# Substitutions in a minibinder against a Saccharibacillus thioredoxin family protein

The target was a thioredoxin family protein from Saccharibacillus.

Target sequence: MRPPQHVRNSVRGQAGTCHLASRFHAGRRPQTRRGGAIAVVRESTERELLGWIEAGERRIIVFGHTPFCGTCRVARRMLEVVEQMNPEIDIYALDLNFAPEFIQKYRVRSTPSLSVFEPGTRGEPRTAYAMQSVPYLLDFIG

Starting binder, the first template: MKKFEELYKKKYGLEKLKEMLEYYEKLPKYNGTAVFVNGGNNFIRNISLSTLRKMYKELKKEVEYLEKQ

Computed backbone of the complex, before any changes:
């Protein structure tokens, strides 16, 4: 079983010599998820996320968004607060214009969306579309 | 300054449409279909590549017009 790896911001924090996770990152591994207030809600690719979800070894939280979505900006700021307040929560942003497989497989209907994949759930997420508040999002994430 | 702000937004949208066209035109399993999410209504829709190309061409004309004003 291959463990996930943490990536670092190019600044301090966890050393930049973190070993890359060999079992899921078909391209770049995110390095700054835990870099404090700087690298929250990091943009990711469909390929990366599908690989991590299929591996099913850790919780994966996906924020679906597009540049054409005005409410996505507000939702993103709420999720940034969530991640800053809760270091154990890692949220990945996915531009849905480049995620047709993710959309079809997980039945994403609109933006903004927040999909939570628990480890071992066979890739079936819980998805919220109403980004009402930080407390709501914390409760939804669980 | 309204014209400058409008031009910036349209140029950004134009670059995104170009990226989408390049992405979907290279995908063998998406026979002329692209995913498009309209920020105004937030619903995800499947549109054809020909529609996406038309949207690109129309937005490009708008950007060119604004750049000449």
């Amino acid at each position: 079983m291959r463990p996930p790896q943490h990536v670092r911001n190019s600044v301090r924090g966890q050393a930049g010599t973190c070993h890359l996770a060999s079992r899921f990152h078909a391209g770049r591994r995110p390095q700054t998820r835990r870099g404090g207030a700087i690298a929250v809600v990091r943009e990711s690719t469909e390929r990366e996320l599908l690989g991590w979800i299929e591996a099913g070894e850790r919780r994966i939280i996906v924020f679906g968004h597009t540049p054409f979505c005005g409410t996505c900006r507000v939702a993103r700021r709420m999720l940034e607060v969530v991640e800053q307040m809760n270091p154990e929560i890692d949220i990945y942003a996915l531009d849905l214009n480049f995620a047709p497989e993710f959309i079809q497989k997980y039945r994403v209907r609109s933006t903004p969306s927040l999909s939570v994949f628990e480890p071992g759930t066979r890739g079936e997420p819980r998805t919220a579309y109403a980004m009402q508040s930080v407390p709501y999002l914390l409760d939804f994430i669980g | 300054m309204k014209k400058f702000e409008e031009l910036y937004k349209k140029k950004y949208g134009l670059e995104k449409l170009k990226e989408m066209l390049e992405y979907y035109e290279k995908l063998p399993k998406y026979n002329g279909t692209a995913v498009f999410v309209n920020g105004g209504n937030n619903f995800i829709r499947n549109i054809s590549l020909s529609t996406l190309r038309k949207m690109y061409k129309e937005l490009k004309k708008e950007v060119e017009y604004l750049e000449k004003q």

All structures and changes in binding described here were predicted, not measured.

## 1. Asn38→Val

Binder Asn38, in the first strand, had no stable target contact. Valine weakened predicted affinity, and the template was kept. The variant could not be placed reliably, so contacts did not explain the loss.

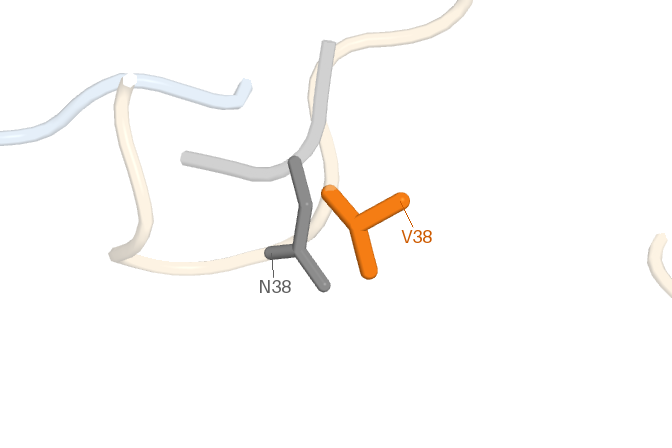
Asn38→Val on the template's pose, old side chain gray and new orange; target residues, blue elsewhere, are out of range. The close-ups each come from a single predicted structure, whose polar contacts are dashed; the description keeps to bonds found in a majority of the models.

## 2. Leu17→Glu + Met20→Phe + Tyr23→Phe + Val37→Ile

In the binder's first helix, Leu17 lacked lasting contacts, Met20 touched target Asn97 and Phe98, and Tyr23 touched target Phe98 and Pro100. Strand residue Val37 met target Thr66, Leu96 and Thr111. Modelled in complex, this variant seemed a far weaker binder and was dropped. No dependable pose emerged; the larger side chains at 20 and 37 may have crowded the interface.

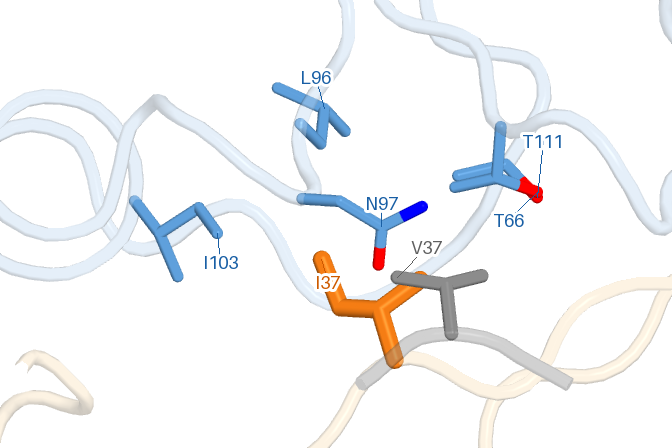
Val37→Ile with target Thr66, Leu96, Asn97, Ile103 and Thr111.

## 3. Tyr23→Asp + Phe36→Met + Val37→Ala

Binder Tyr23 and Val37 held the contacts just described, while Phe36 grazed target Asn97. Binding was expected to be far weaker than the template's, and the variant was discarded. Its placement was uncertain, but shrinking residues 23 and 37 plausibly removed hydrophobic packing.

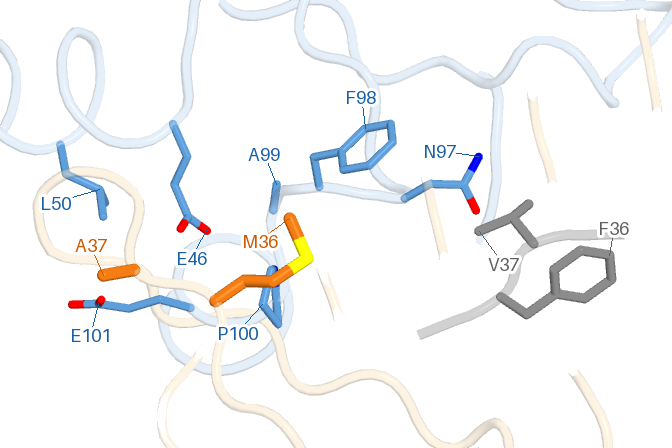
Phe36→Met + Val37→Ala on the template's pose, near target Asn97, Phe98 and Pro100.

## 4. Tyr24→Ile

Binder Tyr24, in the first helix, hydrogen-bonded to the target's Asn97 backbone and rested on its Pro100. Introducing isoleucine gave looser predicted binding, so tyrosine stayed. No reliable pose resulted, perhaps because isoleucine has neither the reach nor the hydroxyl for that bond.

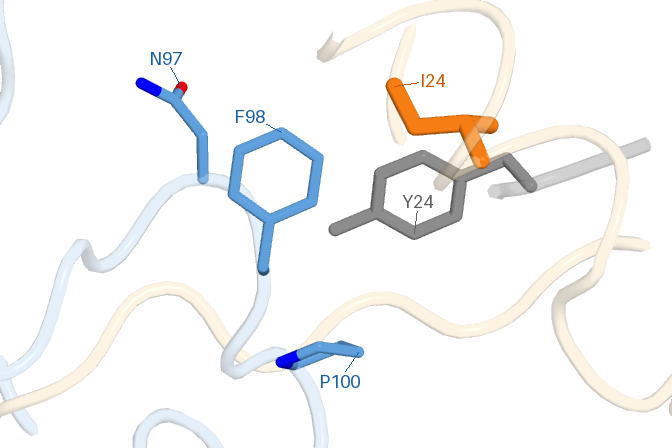
Tyr24→Ile on the template's pose, with target Asn97, Phe98 and Pro100.

## 5. Lys9→Glu + Asn38→Asp + Gly39→Pro + Phe43→Arg

Binder Lys9 and Asn38 had no stable contacts. Loop residue Gly39 brushed target Phe68 and Cys69, and second-strand Phe43 brushed target Arg109 and Ser110. The substitutions improved predicted affinity, and this variant became the template.

The new side chains still made little or no contact. The binder shifted, moving its Asn42 onto target Cys69 and its Tyr30 off target Pro100. Proline may have stiffened the loop, though its contribution was not isolated here.

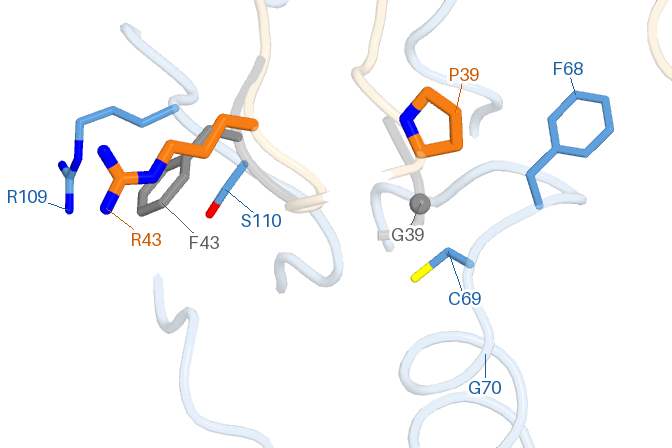
Gly39→Pro + Phe43→Arg with target Phe68, Cys69, Arg109 and Ser110.

## 6. Tyr12→Ala + Lys16→Tyr + Ala34→Leu

In the binder's first helix, Tyr12 touched target Pro67 and Phe68, while Lys16 touched target Phe68 and Phe98 and formed a salt bridge with target Asp95. Strand residue Ala34 had no stable contact. The modelled variant seemed a far stronger binder and became the template.

Tyr16 nestled among target Phe24, Pro67, Phe68 and Phe98 and hydrogen-bonded to target Asp95 and Asn97. Binder Ala12 and Leu34 made no lasting contacts. Tyrosine probably suited this aromatic pocket with its polar edge, and alanine may have made room, but their effects were not separated.

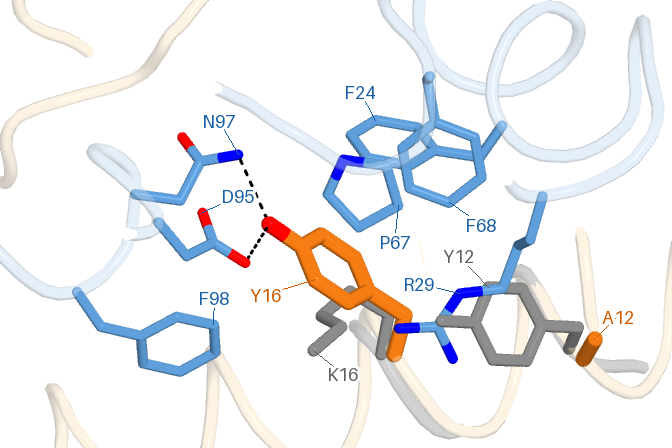
Tyr12→Ala + Lys16→Tyr in the variant's pose, with target Phe24, Phe68, Asp95, Asn97 and Phe98.

## 7. Leu17→Glu + Arg43→Ile + Met55→Trp

Binder Leu17 now touched target Phe24, Arg43 grazed target Arg109 and Ser110, and second-helix Met55 lay against target Leu20, Ala21 and Phe24. Expected binding fell far below that of the template, which was retained. Neither Glu17 nor Trp55 engaged the target, and binder Tyr16 and Phe36 lost target Phe24. Charge or bulk probably disrupted this hydrophobic patch.

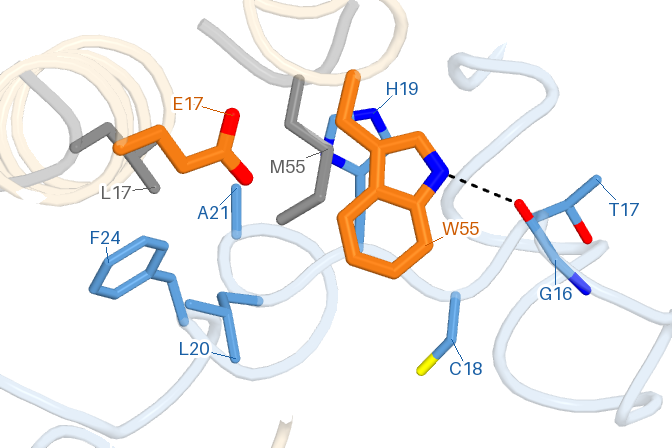
Leu17→Glu + Met55→Trp with target Leu20, Ala21 and Phe24.

## 8. Tyr16→Trp

Binder Tyr16 occupied the aromatic pocket, bonding to target Asp95 and Asn97. Introducing tryptophan made predicted binding far looser, and it was rejected. The complex had no trustworthy pose; the larger ring probably could not fit or reproduce the hydroxyl's bonds.

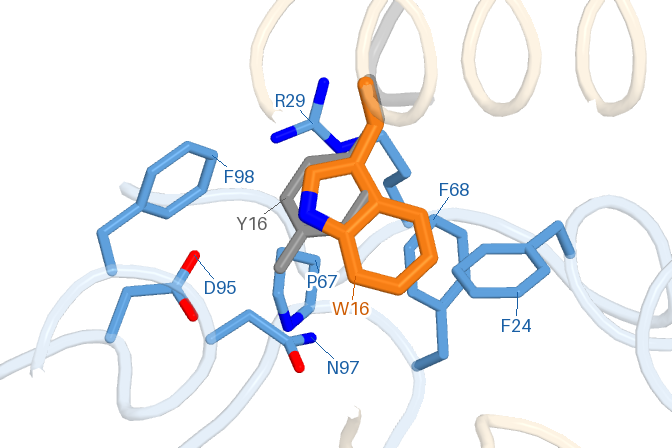
Tyr16→Trp on the template's pose, with target Phe24, Phe68, Asp95 and Phe98.

## 9. Pro39→Gly

Binder Pro39 rested against target Leu20, Arg23 and Phe24. Restoring glycine weakened predicted affinity, so proline stayed. Gly39 only skimmed target Phe68, and binder Leu17 and Phe36 slipped off target Phe24. This reversal suggested that proline supplied useful packing, loop rigidity or both.

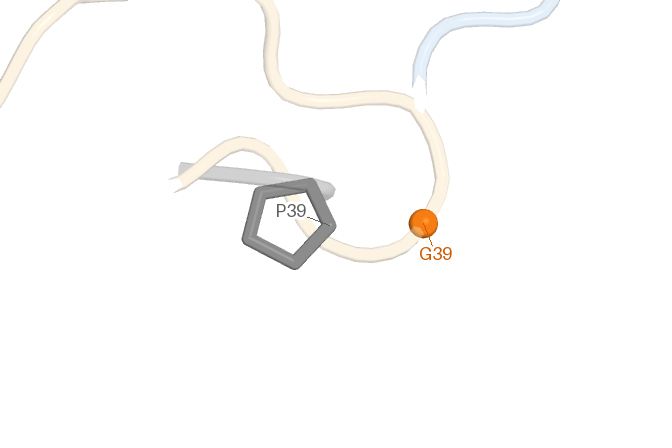
Pro39→Gly in the variant's pose, with no target residue near enough to draw.

## 10. Tyr16→Phe + Met20→Leu + Lys29→Asn

Binder Tyr16 bonded to target Asp95 and Asn97, Met20 touched target Asn97 and Phe98, and loop residue Lys29 paired with target Glu101. The modelled variant appeared a much weaker binder and was dropped. Phe16 and Leu20 preserved most of the packing, but residue 16's hydrogen bonds and residue 29's salt bridge vanished. Those polar losses were the likeliest cause.

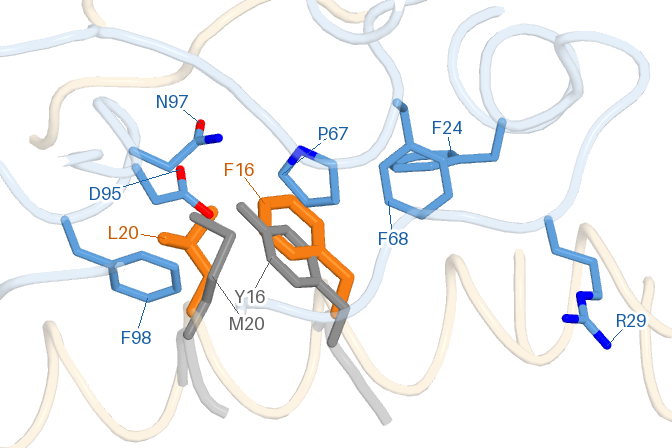
Tyr16→Phe + Met20→Leu with target Phe68, Asp95, Asn97 and Phe98.

## 11. Tyr24→Val + Val35→Ile + Glu62→Ala

Binder Tyr24 bonded to the target's Asn97 backbone, first-strand Val35 touched target Pro100 and Ile103, and second-helix Glu62 hydrogen-bonded to target His25. Binding was expected to be far weaker than the template's, so nothing carried forward. The binder adopted a different pose, with Val24 and Ala62 disengaged and Ile35 making a backbone hydrogen bond to target Asn97. Losing Tyr24 plausibly contributed, as in variant 4.

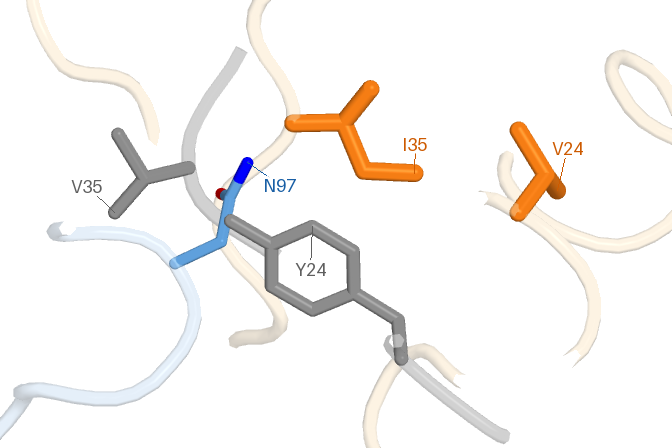
Tyr24→Val + Val35→Ile in the variant's pose, with target Asn97.

## 12. Tyr23→Glu

Binder Tyr23 lay across target Phe98 and Pro100. Introducing glutamate loosened predicted binding, and the template stood. Glu23 reached only target Phe98, while binder Tyr24 lost its hydrogen bond, Lys29 its salt bridge and Tyr30 its packing. The ring apparently helped seat its neighbours.

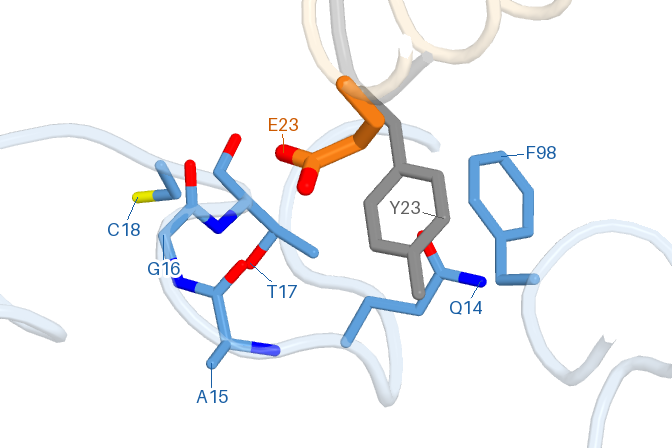
Tyr23→Glu in the variant's pose, with target Gln14 through Cys18 and Phe98.

## 13. Val35→Pro

Binder Val35 sat against target Pro100 and Ile103. Proline improved predicted affinity and entered the template. It kept the same partners, while binder Glu9 gained target Ala26 and binder Lys29 lost its salt bridge. These contacts did not clearly explain the gain; proline may have fixed a favorable backbone shape.

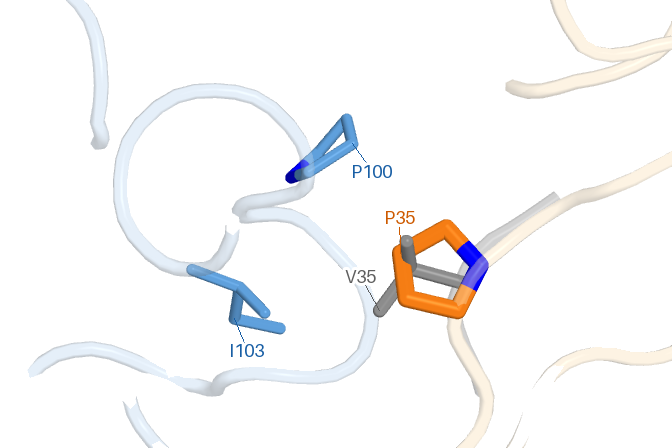
Val35→Pro with target Pro100 and Ile103.

## 14. Leu17→His + Ile44→Thr + Glu62→Arg

Binder Leu17 touched target Phe24, and Glu62 grazed target Ser22. Second-strand Ile44 contacted target Ile103, Val108, Arg109 and Ser110, pairing backbones with Arg109. Modelled in complex, the variant seemed far weaker and was discarded.

The pose changed, leaving His17 and Arg62 without stable partners. Thr44 added hydrogen bonds to the target backbone at Val108 and Arg109 but packed less, probably a poor exchange.

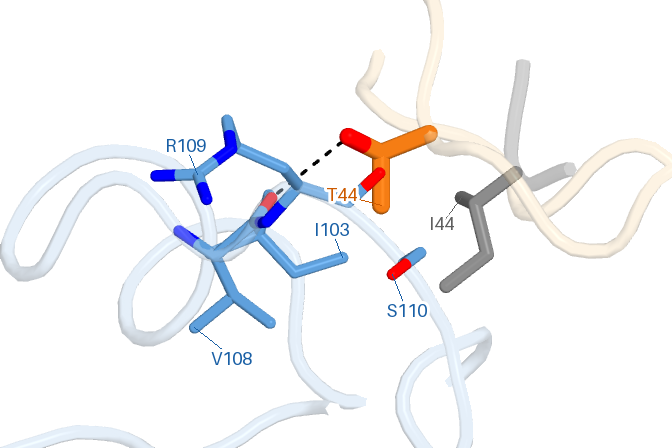
Ile44→Thr in the variant's pose, with target Ile103, Val108, Arg109 and Ser110.

## 15. Leu17→Ile + Ile44→Thr + Glu58→Leu

Binder Leu17 and Ile44 began as above, and second-helix Glu58 touched target Cys18. Expected binding was weaker than that of the template, which remained. Ile17 held target Phe24, and Leu58 met target Thr17 and Cys18. Thr44 again traded packing for hydrogen bonds, suggesting a preference for hydrophobic bulk there, although it was never tested alone.

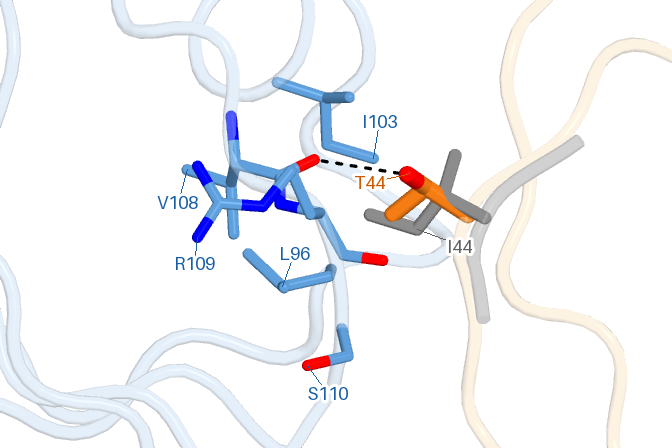
Ile44→Thr with target Leu96, Ile103, Val108, Arg109 and Ser110.

## 16. Lys54→Tyr

Binder Lys54, in the second helix, had no lasting contact. Introducing tyrosine left predicted binding roughly steady, and it was not adopted. Tyr54 reached target Thr17 and Cys18, but binder Thr51 lost target Thr17, so gain and loss may have cancelled.

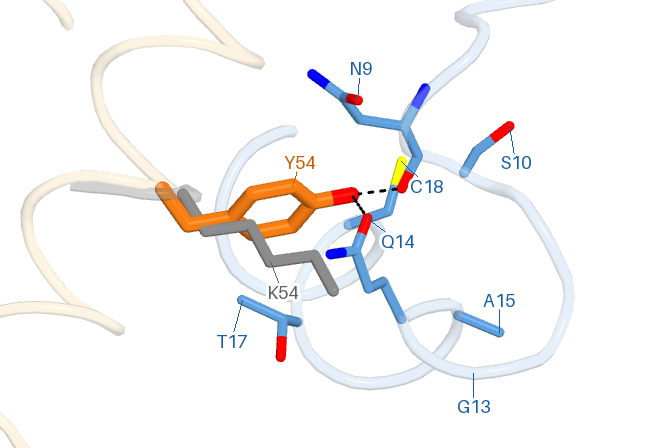
Lys54→Tyr with target Gln14, Ala15, Thr17 and Cys18.

## 17. Leu17→Phe

Binder Leu17 leaned on target Phe24. Phenylalanine left predicted affinity about the same, so leucine stayed. Phe17 made no stable contact, and binder Tyr24 lost its hydrogen bond as the pose shifted. The contacts did not explain this tolerance.

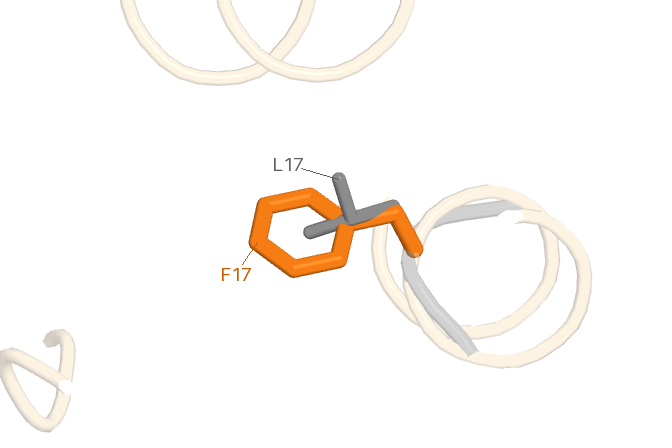
Leu17→Phe in the variant's pose, with no target residue in drawing range.

## 18. Tyr16→Lys + Pro35→Tyr + Gly40→Phe

Binder Tyr16 filled the aromatic pocket, Pro35 touched target Pro100 and Ile103, and loop residue Gly40 skimmed target Arg23. The modelled variant seemed a far weaker binder and was dropped.

Lys16 formed a salt bridge with target Asp95 but lost target Phe24 and Asn97. Tyr35 added target Gln104, and Phe40 found no partner. Removing the ring from the pocket probably contributed to the loss.

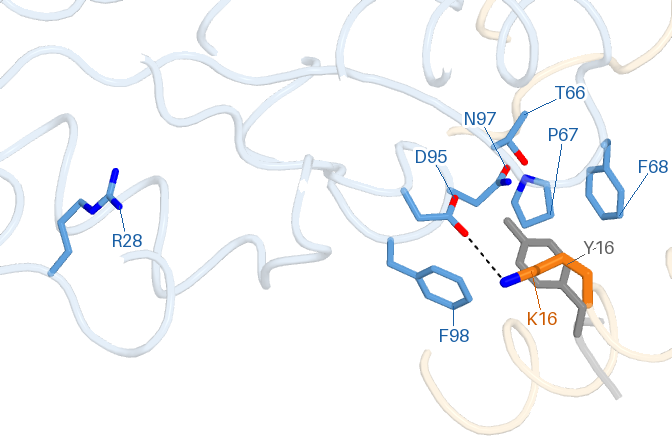
Tyr16→Lys with target Pro67, Phe68, Asp95, Asn97 and Phe98.

## The resulting design and what the predictions favored

Variant 13 was best overall, with a confidently modelled interface and far stronger predicted binding than the start. It carried Lys9→Glu + Tyr12→Ala + Lys16→Tyr + Ala34→Leu + Val35→Pro + Asn38→Asp + Gly39→Pro + Phe43→Arg.

Final sequence: MKKFEELYEKKAGLEYLKEMLEYYEKLPKYNGTLPFVDPGNNRIRNISLSTLRKMYKELKKEVEYLEKQ

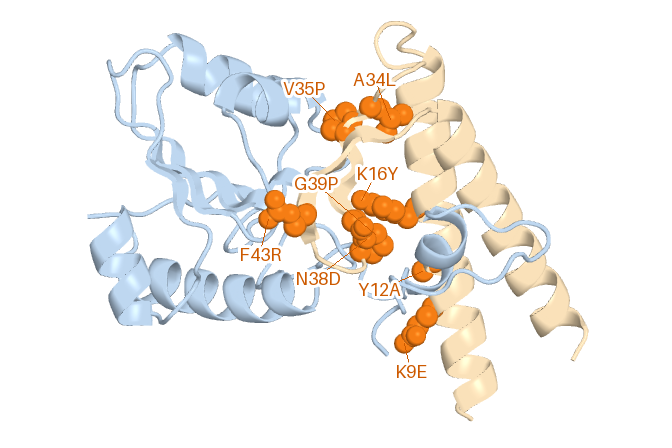
The final complex, target pale blue and binder pale orange, with substituted side chains as orange spheres.

The predictions favored tyrosine at binder position 16, offering a ring to target Phe24, Phe68 and Phe98 and a hydroxyl to target Asp95 and Asn97. They also favored binder tyrosines at 23 and 24, over the target's Asn97–Pro100 stretch, and prolines at 35 and 39. Combined substitutions suggested, less firmly, keeping medium-sized hydrophobic side chains at binder positions 20, 37, 44 and 55.

The changes to avoid, on these predictions, were enlarging the ring at 16 or probably removing its hydroxyl, losing the rings at 23 or 24, and placing glycine at 39. Extra aromatic bulk at 17 or 54 brought no predicted benefit.